The target was a Cyanophyceae response regulator with CheY-like receiver, AAA-type ATPase and DNA-binding domains.

Target sequence: MALRRILLIEHDEEIREVLRICLRYLAGWDVVSFGSPQESLDAIVSERPDAILLDTFLLKADSLGFVQKILGQTLQSNALTQSVPILLITDKASWFTKEQLCSLGIQGAIAKPFDPVTLPSQIAQILGWHQES

Starting minibinder: MRRRRSRRALRALLIAIVLAAAAILRSKSFDGSPEHARKIARFRDLFYAFWGRYYDHYYRRAI

The two are predicted to dock like this:
């Protein structure tokens, strides 16, 4: 089973812990978490996450700016052609079409409330990760 | 009426539900039968119920 590292950005510290426990204990993924996008920028380089899970609750107006900043920093700090994929987890998931997400460089969006049983498989499916049971 | 203690209690309940579901799903006896599916659905329903209380009480007020 391959270990994955998720960089989680979630403002609410209690929900942040619920998400961390969910991903760690249902998928075995390592989670590095932050309360704000600004706090996470250096960690994208140093932690080398396999994906970013971004809650847009507090960053509605800045969601595009954050994604563009992350994409730019990932490309600058990694000479490879690959960027770290970004997923949203948000109570506003229905506000975004697949076309809008694609144009922003976002791989998908997961609705809150999330199903804790299927959350890791939802993430893996969106990202094309192979999960063996 | 909101208390810091009740936020932590709701979080603890959400985490307990996740850990219980994880234990069921990782059991060697889990087979995806209708009975196992119903048990997992009960954990999911409980999670959604406590999430709704947490979100309505703490998230919406932040907006």
């Amino acid at each position: 089973m391959a270990l994955r590292r998720i960089l989680l950005i979630e403002h609410d510290e209690e929900i942040r812990e619920v998400l961390r426990i969910c991903l760690r204990y249902l998928a075995g993924w390592d989670v590095v978490s932050f309360g704000s996008p600004q706090e996470s920028l250096d960690a994208i380089v140093s932690e080398r996450p396999d994906a970013i899970l971004l809650d847009t609750f507090l960053l509605k107006a800045d969601s595009l700016g954050f994604v563009q900043k992350i994409l730019g920093q990932t490309l600058q700090s990694n000479a490879l052609t690959q960027s770290v994929p970004i997923l949203l987890i948000t109570d506003k998931a229905s506000w975004f079409t697949k076309e809008q997400l694609c144009s922003l460089g976002i791989q998908g969006a997961i609705a809150k409330p999330f199903d804790p049983v299927t959350l890791p498989s939802q993430i893996a499916q969106i990202l094309g990760w192979h999960q063996e049971s | 009426m909101r208390r810091r203690r009740s936020r932590r209690a709701l979080r603890a309940l959400l985490i307990a539900i996740v850990l219980a579901a994880a234990a069921i799903l990782r059991s060697k006896s889990f087979d995806g039968s209708p009975e196992h599916a119903r048990k997992i659905a009960r954990f999911r329903d409980l999670f959604y119920a406590f999430w709704g209380r947490y979100y309505d009480h703490y998230y919406r007020r932040a907006i």

Every structure and binding effect described here was predicted by computation, not measured.

## Variant 1: V18I, H57V

Within the binder, V18I and H57V together increased predicted affinity. In the first helix, I18 touched the same target residues as the valine had (I21, C22, L26 and P116), and its extra carbon may have filled this hydrophobic patch better. Position 57 made no steady contact before or after. Elsewhere, binder R8 gained a salt bridge to target E14. Neither substitution was isolated, and both entered the current lead.

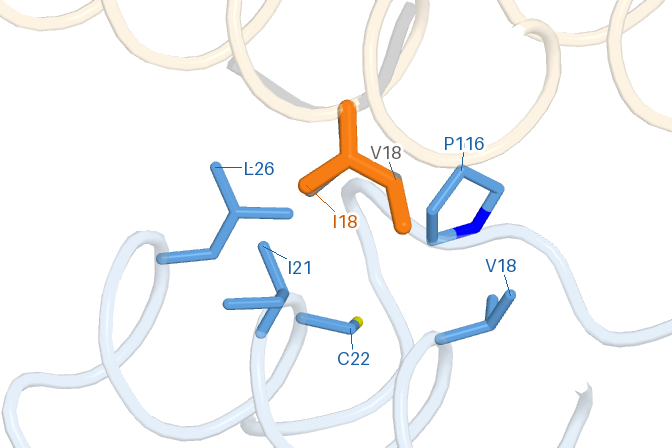
V18I beside target V18, I21, C22, L26 and P116, with the old side chain gray, the new one orange and target residues blue. Each close-up shows one of several predicted models, with close polar atoms joined by dashes; the text follows the consensus of the predictions, so the two can differ.

## Variant 2: Y54H, Y58K

The Y54H/Y58K form was predicted to grip the target far less tightly than the current lead. In the second helix, H54 kept the tyrosine's hydrogen bond to target D12 but lost contact with E14. K58 traded a hydrogen bond to target H11 for a salt bridge to D12. The binder shifted, and its R8 and R11 lost their salt bridges to target E14, which may have outweighed the new pairing.

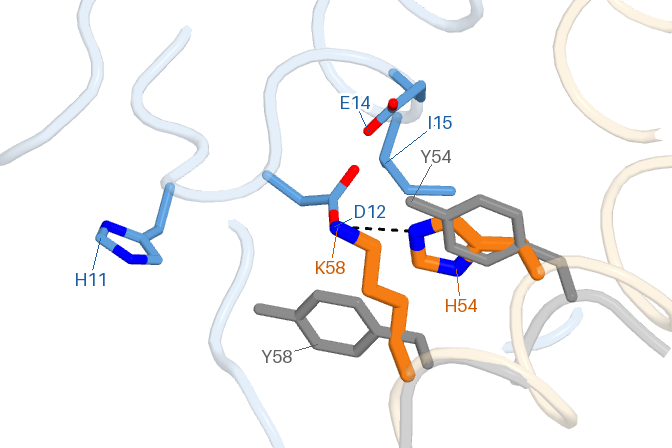
Y54H and Y58K near target H11, D12, E14 and I15.

## Variant 3: I15Q, W51K

When I15Q and W51K were introduced, predicted binding weakened sharply, and the binder could not be placed reliably. Binder I15 had rested against target V18 and I21, while W51 had covered target I15, K112, P113 and F114. Polar replacements probably suited these largely nonpolar surfaces poorly.

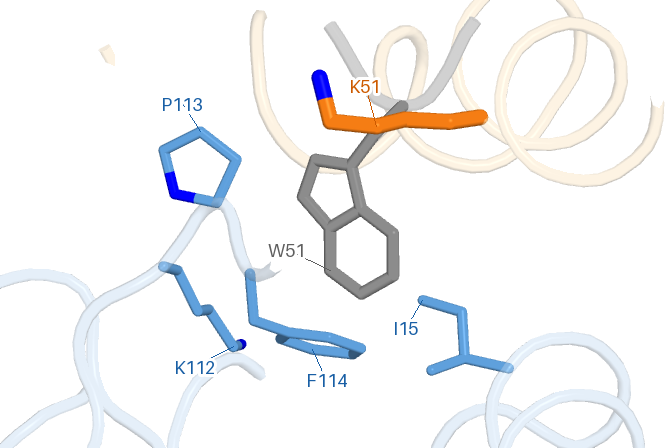
W51K near target I15, K112, P113 and F114.

## Variant 4: R26P, Y54H, R61E

Introducing R26P, Y54H and R61E greatly decreased predicted affinity and left the binding mode uncertain. Binder R26 had hydrogen-bonded to the backbone of target Y25, which proline cannot do, and proline also tends to disrupt helices. The tyrosine facing target D12, E14 and I15 was removed too, whereas R61 had no steady contact to lose.

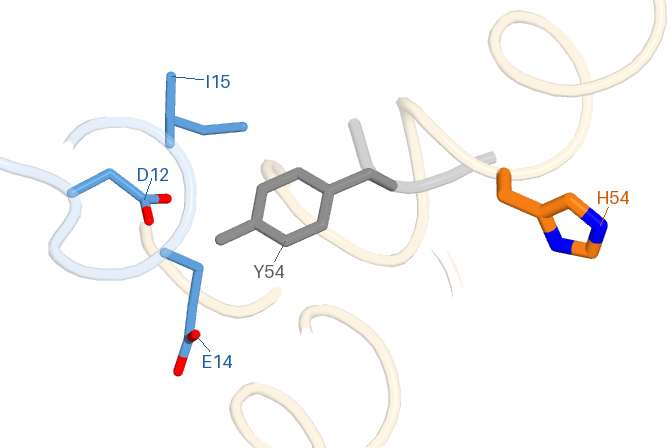
Y54H near target D12, E14 and I15, with the variant overlaid on the earlier design's pose.

## Variant 5: R44E, Y48F, Y59Q

With R44E, Y48F and Y59Q in place, the binder roughly matched the current lead in predicted binding. F48 preserved the contacts with target P113, F114 and D115, suggesting that the hydroxyl was dispensable. E44 put a negative charge near target D115 but also reached V117, while Q59 only grazed target F57. Gains and losses may have cancelled, and the variant was not kept.

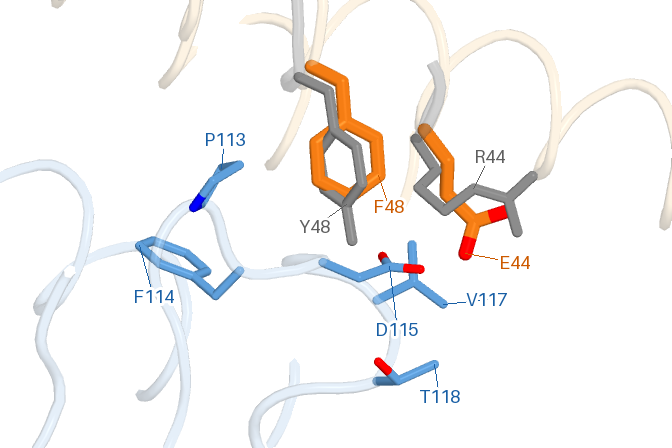
Y48F and R44E near target P113, F114, D115, V117 and T118.

## Variant 6: I15S, A22G, R26N

Setting I15S, A22G and R26N against the current lead gave the lead a large predicted advantage. All three first-helix positions lost their hold: 15 on target V18 and I21, 22 on target L26, and 26 on the backbone of target Y25. The binder moved, probably because the shorter residues no longer reached these partners. Glycine may also have loosened the helix.

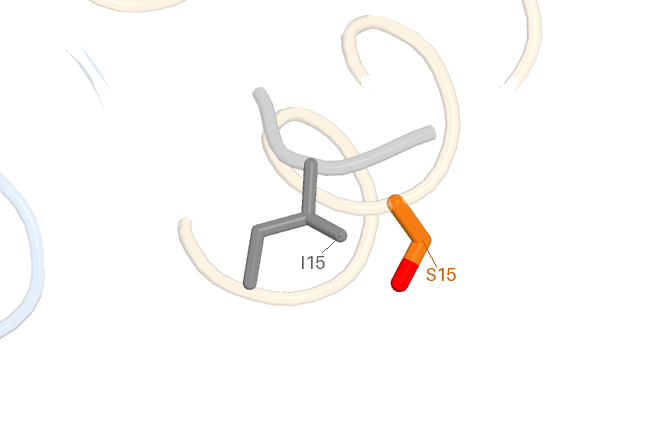
I15S with the old binder overlaid on the new pose, and no target residue near enough to draw.

## Variant 7: L10Y

Within the binder, L10Y greatly decreased predicted affinity, and no dependable pose emerged. L10 had made no steady target contact, so the contacts did not explain this result. The larger ring may have disturbed the binder's own packing.

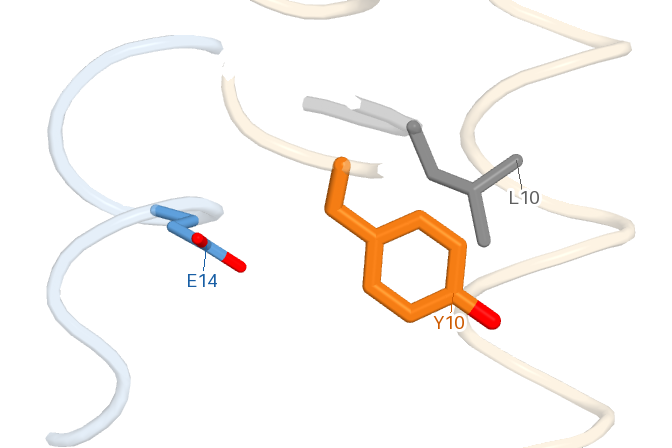
L10Y near target E14.

## Variant 8: R44F, Y48L, Y58F

The R44F/Y48L/Y58F form was expected to hold the target far less tightly, and its position was unresolved. Binder R44 had touched target D115, Y48 had lain along target P113 to D115, and Y58 had hydrogen-bonded to target H11. Losing the flat ring at 48 was one plausible cause, although the three effects could not be separated.

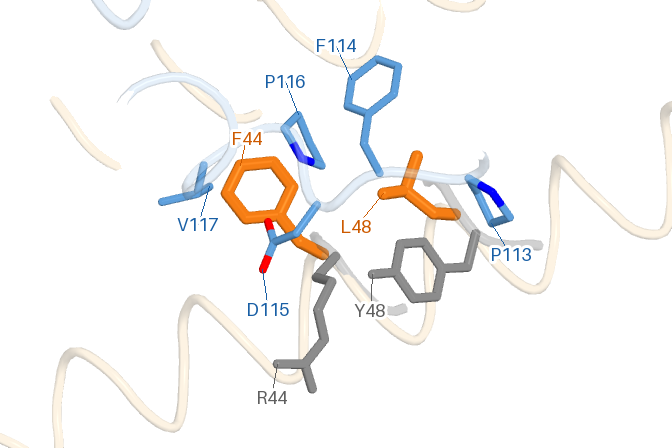
Y48L and R44F near target P113 to V117, with the variant superimposed on the earlier design's pose.

## Variant 9: L19K

Once L19K was introduced, computed binding weakened greatly, with no trustworthy placement of the binder. L19 had nestled against target I21 and Y25. As the only substitution, it suggested that this hydrophobic pair preferred a branched, nonpolar neighbour to a flexible, charged one.

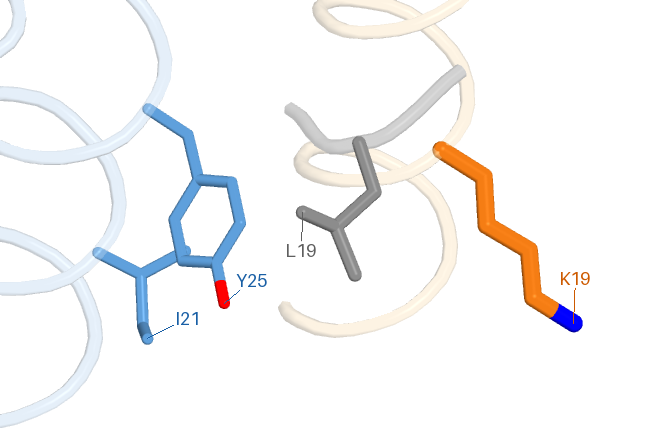
L19K near target I21 and Y25, with the variant overlaid on the earlier design's pose.

## Variant 10: R11L, F47L, Y54E

Introducing R11L, F47L and Y54E sharply decreased modelled affinity and left no reliable pose. Binder R11 had formed a salt bridge with target E14, and F47 had contacted target V18, F114 and P116. Y54E placed an acid where the target already had two, D12 and E14. Lost charge pairing, reduced packing and repulsion could all have contributed.

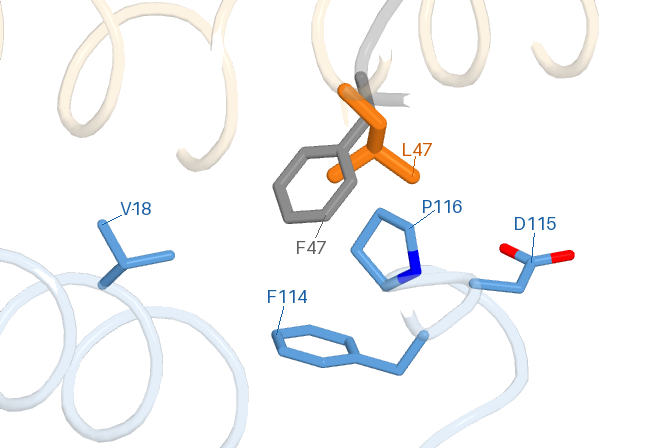
F47L near target V18, F114, D115 and P116, with the variant superimposed on the earlier design's pose.

## Variant 11: R4F, R11Q, L14I

With R4F, R11Q and L14I in place, the binder was predicted to fall far short of the current lead. R4F removed a salt bridge to target E13, and Q11 replaced the one to target E14 with a backbone hydrogen bond. Binder I14 only brushed target V18, where leucine had sat firmly. The pose shifted, consistent with this acidic stretch of the target favoring positive partners.

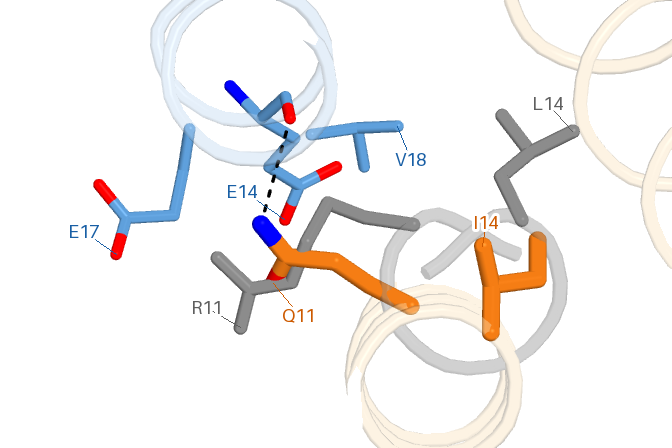
R11Q and L14I near target E14, E17 and V18.

## Variant 12: Y48A, Y55S, Y58K

Comparing Y48A, Y55S and Y58K with the current lead, predicted binding strongly favored the lead. A48 lost the contacts with target P113 to D115, and S55 lost target F57. K58 again paired with target D12, but the binder shifted and its salt bridges to target E14 broke. One new charge pair apparently could not replace two aromatic rings.

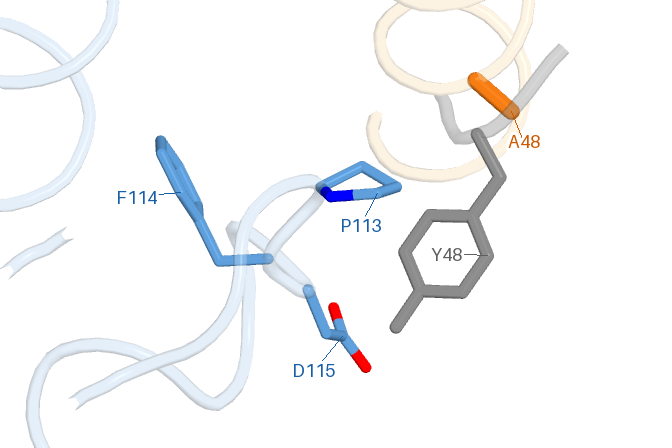
Y48A near target P113, F114 and D115.

## Variant 13: F47N

Within the binder, F47N greatly decreased computed affinity. The phenylalanine had spanned target V18, F114 and P116, whereas asparagine reached only P116. Binder R8 and R11 also lost their salt bridges to target E14, although R11 found E17. The large hydrophobic ring seemed to steady the interface beyond its immediate neighbours.

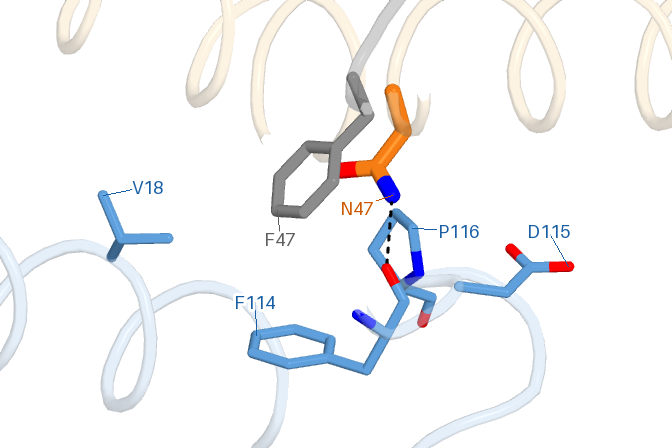
F47N near target V18, F114, D115 and P116.

## Variant 14: W51Q

The W51Q form was predicted to grip far less tightly and could not be positioned with confidence. Tryptophan had linked target I15, in a helix, to the loop residues K112, P113 and F114. Glutamine, like lysine in variant 3, lacked the broad ring that this site probably needed.

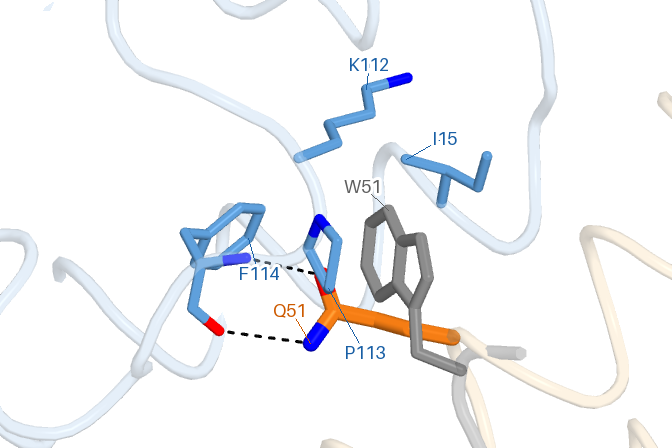
W51Q near target I15, K112, P113 and F114.

## Variant 15: A21L, F30A, Y48F

When A21L, F30A and Y48F were introduced, predicted binding improved. Binder A21 had scarcely reached target V117, but leucine settled against both P116 and V117. F48 kept the tyrosine's contacts, and position 30 made no steady contact in either form. Some packing was lost elsewhere, including binder I40 against target V117. The added hydrophobic reach at 21 was a plausible but unisolated cause, and all three substitutions joined the current lead.

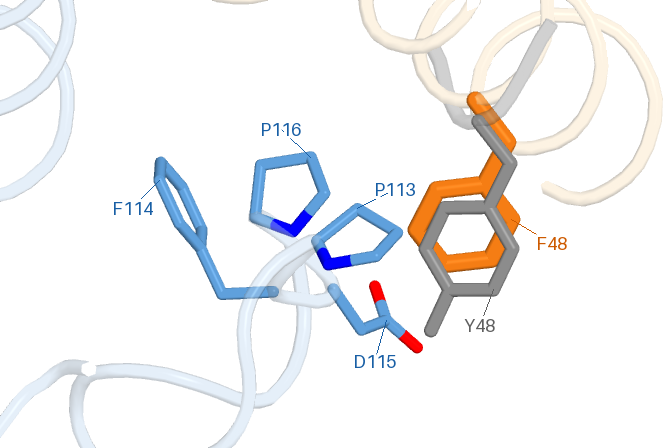
Y48F near target P113, F114, D115 and P116.

## Variant 16: Y58K

Introducing Y58K alone increased predicted affinity, and it was carried forward. In the current lead, Y58 no longer made a steady contact, whereas lysine formed a salt bridge with target D12. The same bridge had appeared in variants 2 and 12, where the accompanying substitutions, or the different lead, may have masked its benefit.

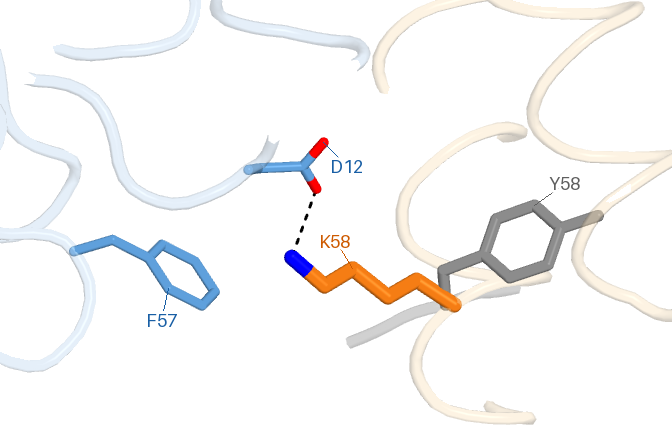
Y58K near target D12 and F57.

## Variant 17: L19K, F50V, Y54H

With L19K, F50V and Y54H in place, the binder was expected to underperform the current lead by a wide margin. K19 kept target Y25 but lost I21. H54 kept target I15 but lost E14 and the hydrogen bond to D12. Position 50 had no steady target contact, so any effect there was probably indirect.

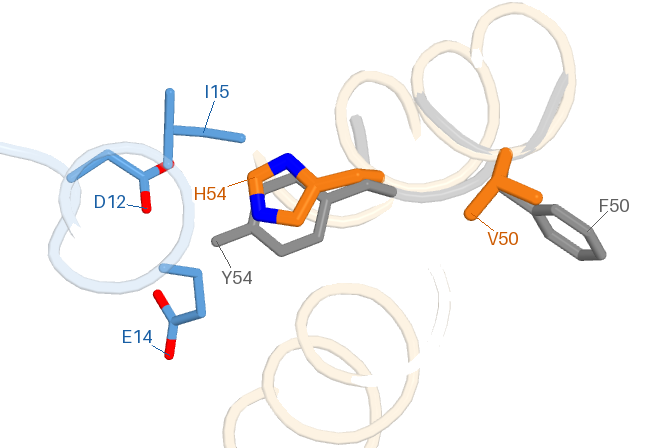
Y54H and F50V near target D12, E14 and I15.

## Variant 18: A9L, L19K, Y54H

Between the A9L/L19K/Y54H variant and the current lead, the predicted advantage went to the lead, though less heavily than in variant 17. K19 again lost target I21, and position 9 stayed out of contact. H54 retained its hydrogen bond to target D12, and binder R7 replaced R11 in pairing with target E14. These contacts may have softened the loss, although H54 had also kept that bond in variant 2.

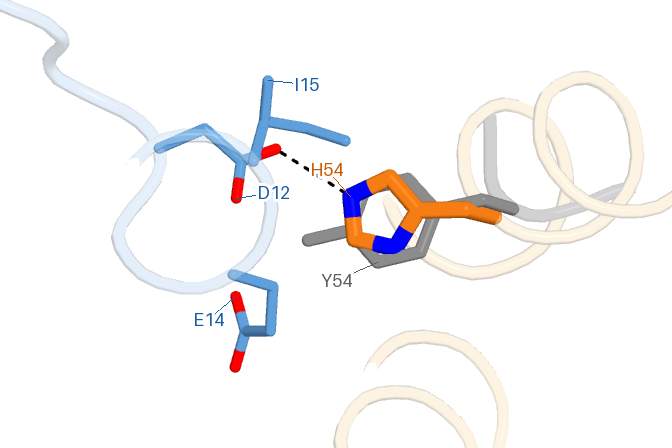
Y54H near target D12, E14 and I15.

## Variant 19: R3A

Within the binder, R3A left predicted affinity about the same. Neither residue made a steady target contact, suggesting that this charge near the N-terminus contributed little. The current lead was retained.

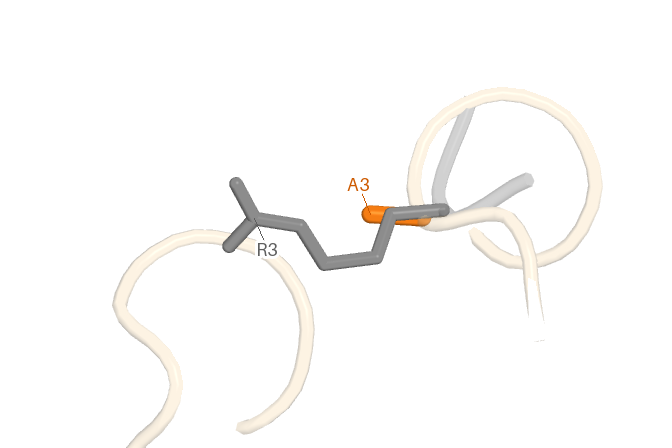
R3A, with no target residue near enough to draw.

## What the predictions favor

The best design was variant 16, which carried V18I, A21L, F30A, Y48F, H57V and Y58K. It had a confidently modelled interface and was predicted to bind far better than the starting design.

Final sequence: MRRRRSRRALRALLIAIILALAAILRSKSADGSPEHARKIARFRDLFFAFWGRYYDVKYRRAI

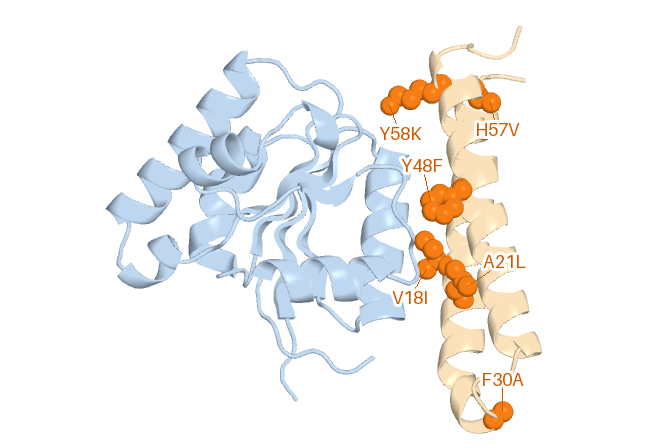
The final complex, with the target pale blue, the binder pale orange and side chains that differ from the start as orange spheres.

The predictions favored a hydrophobic centre. Binder F47 and W51 supplied large rings against target I15, V18 and the loop around F114, and a polar replacement at either position alone was very costly. Position 48 accepted tyrosine or phenylalanine. On the first helix, binder L14, I15, I18 and L19 covered target V18, I21, C22, Y25 and L26, while L21 reached P116 and V117.

At the acidic edge, the predictions favored positive partners: binder R8 and R11 for target E14, and K58 for target D12. Binder Y54 contacted both acids, and every variant replacing it fared worse, though it was never changed alone.

The substitutions to avoid were polar or charged residues at binder positions 19, 47 and 51, and tyrosine at 10 despite that position's lack of target contact. Combinations that removed R11 or the ring at 48 were also disfavored.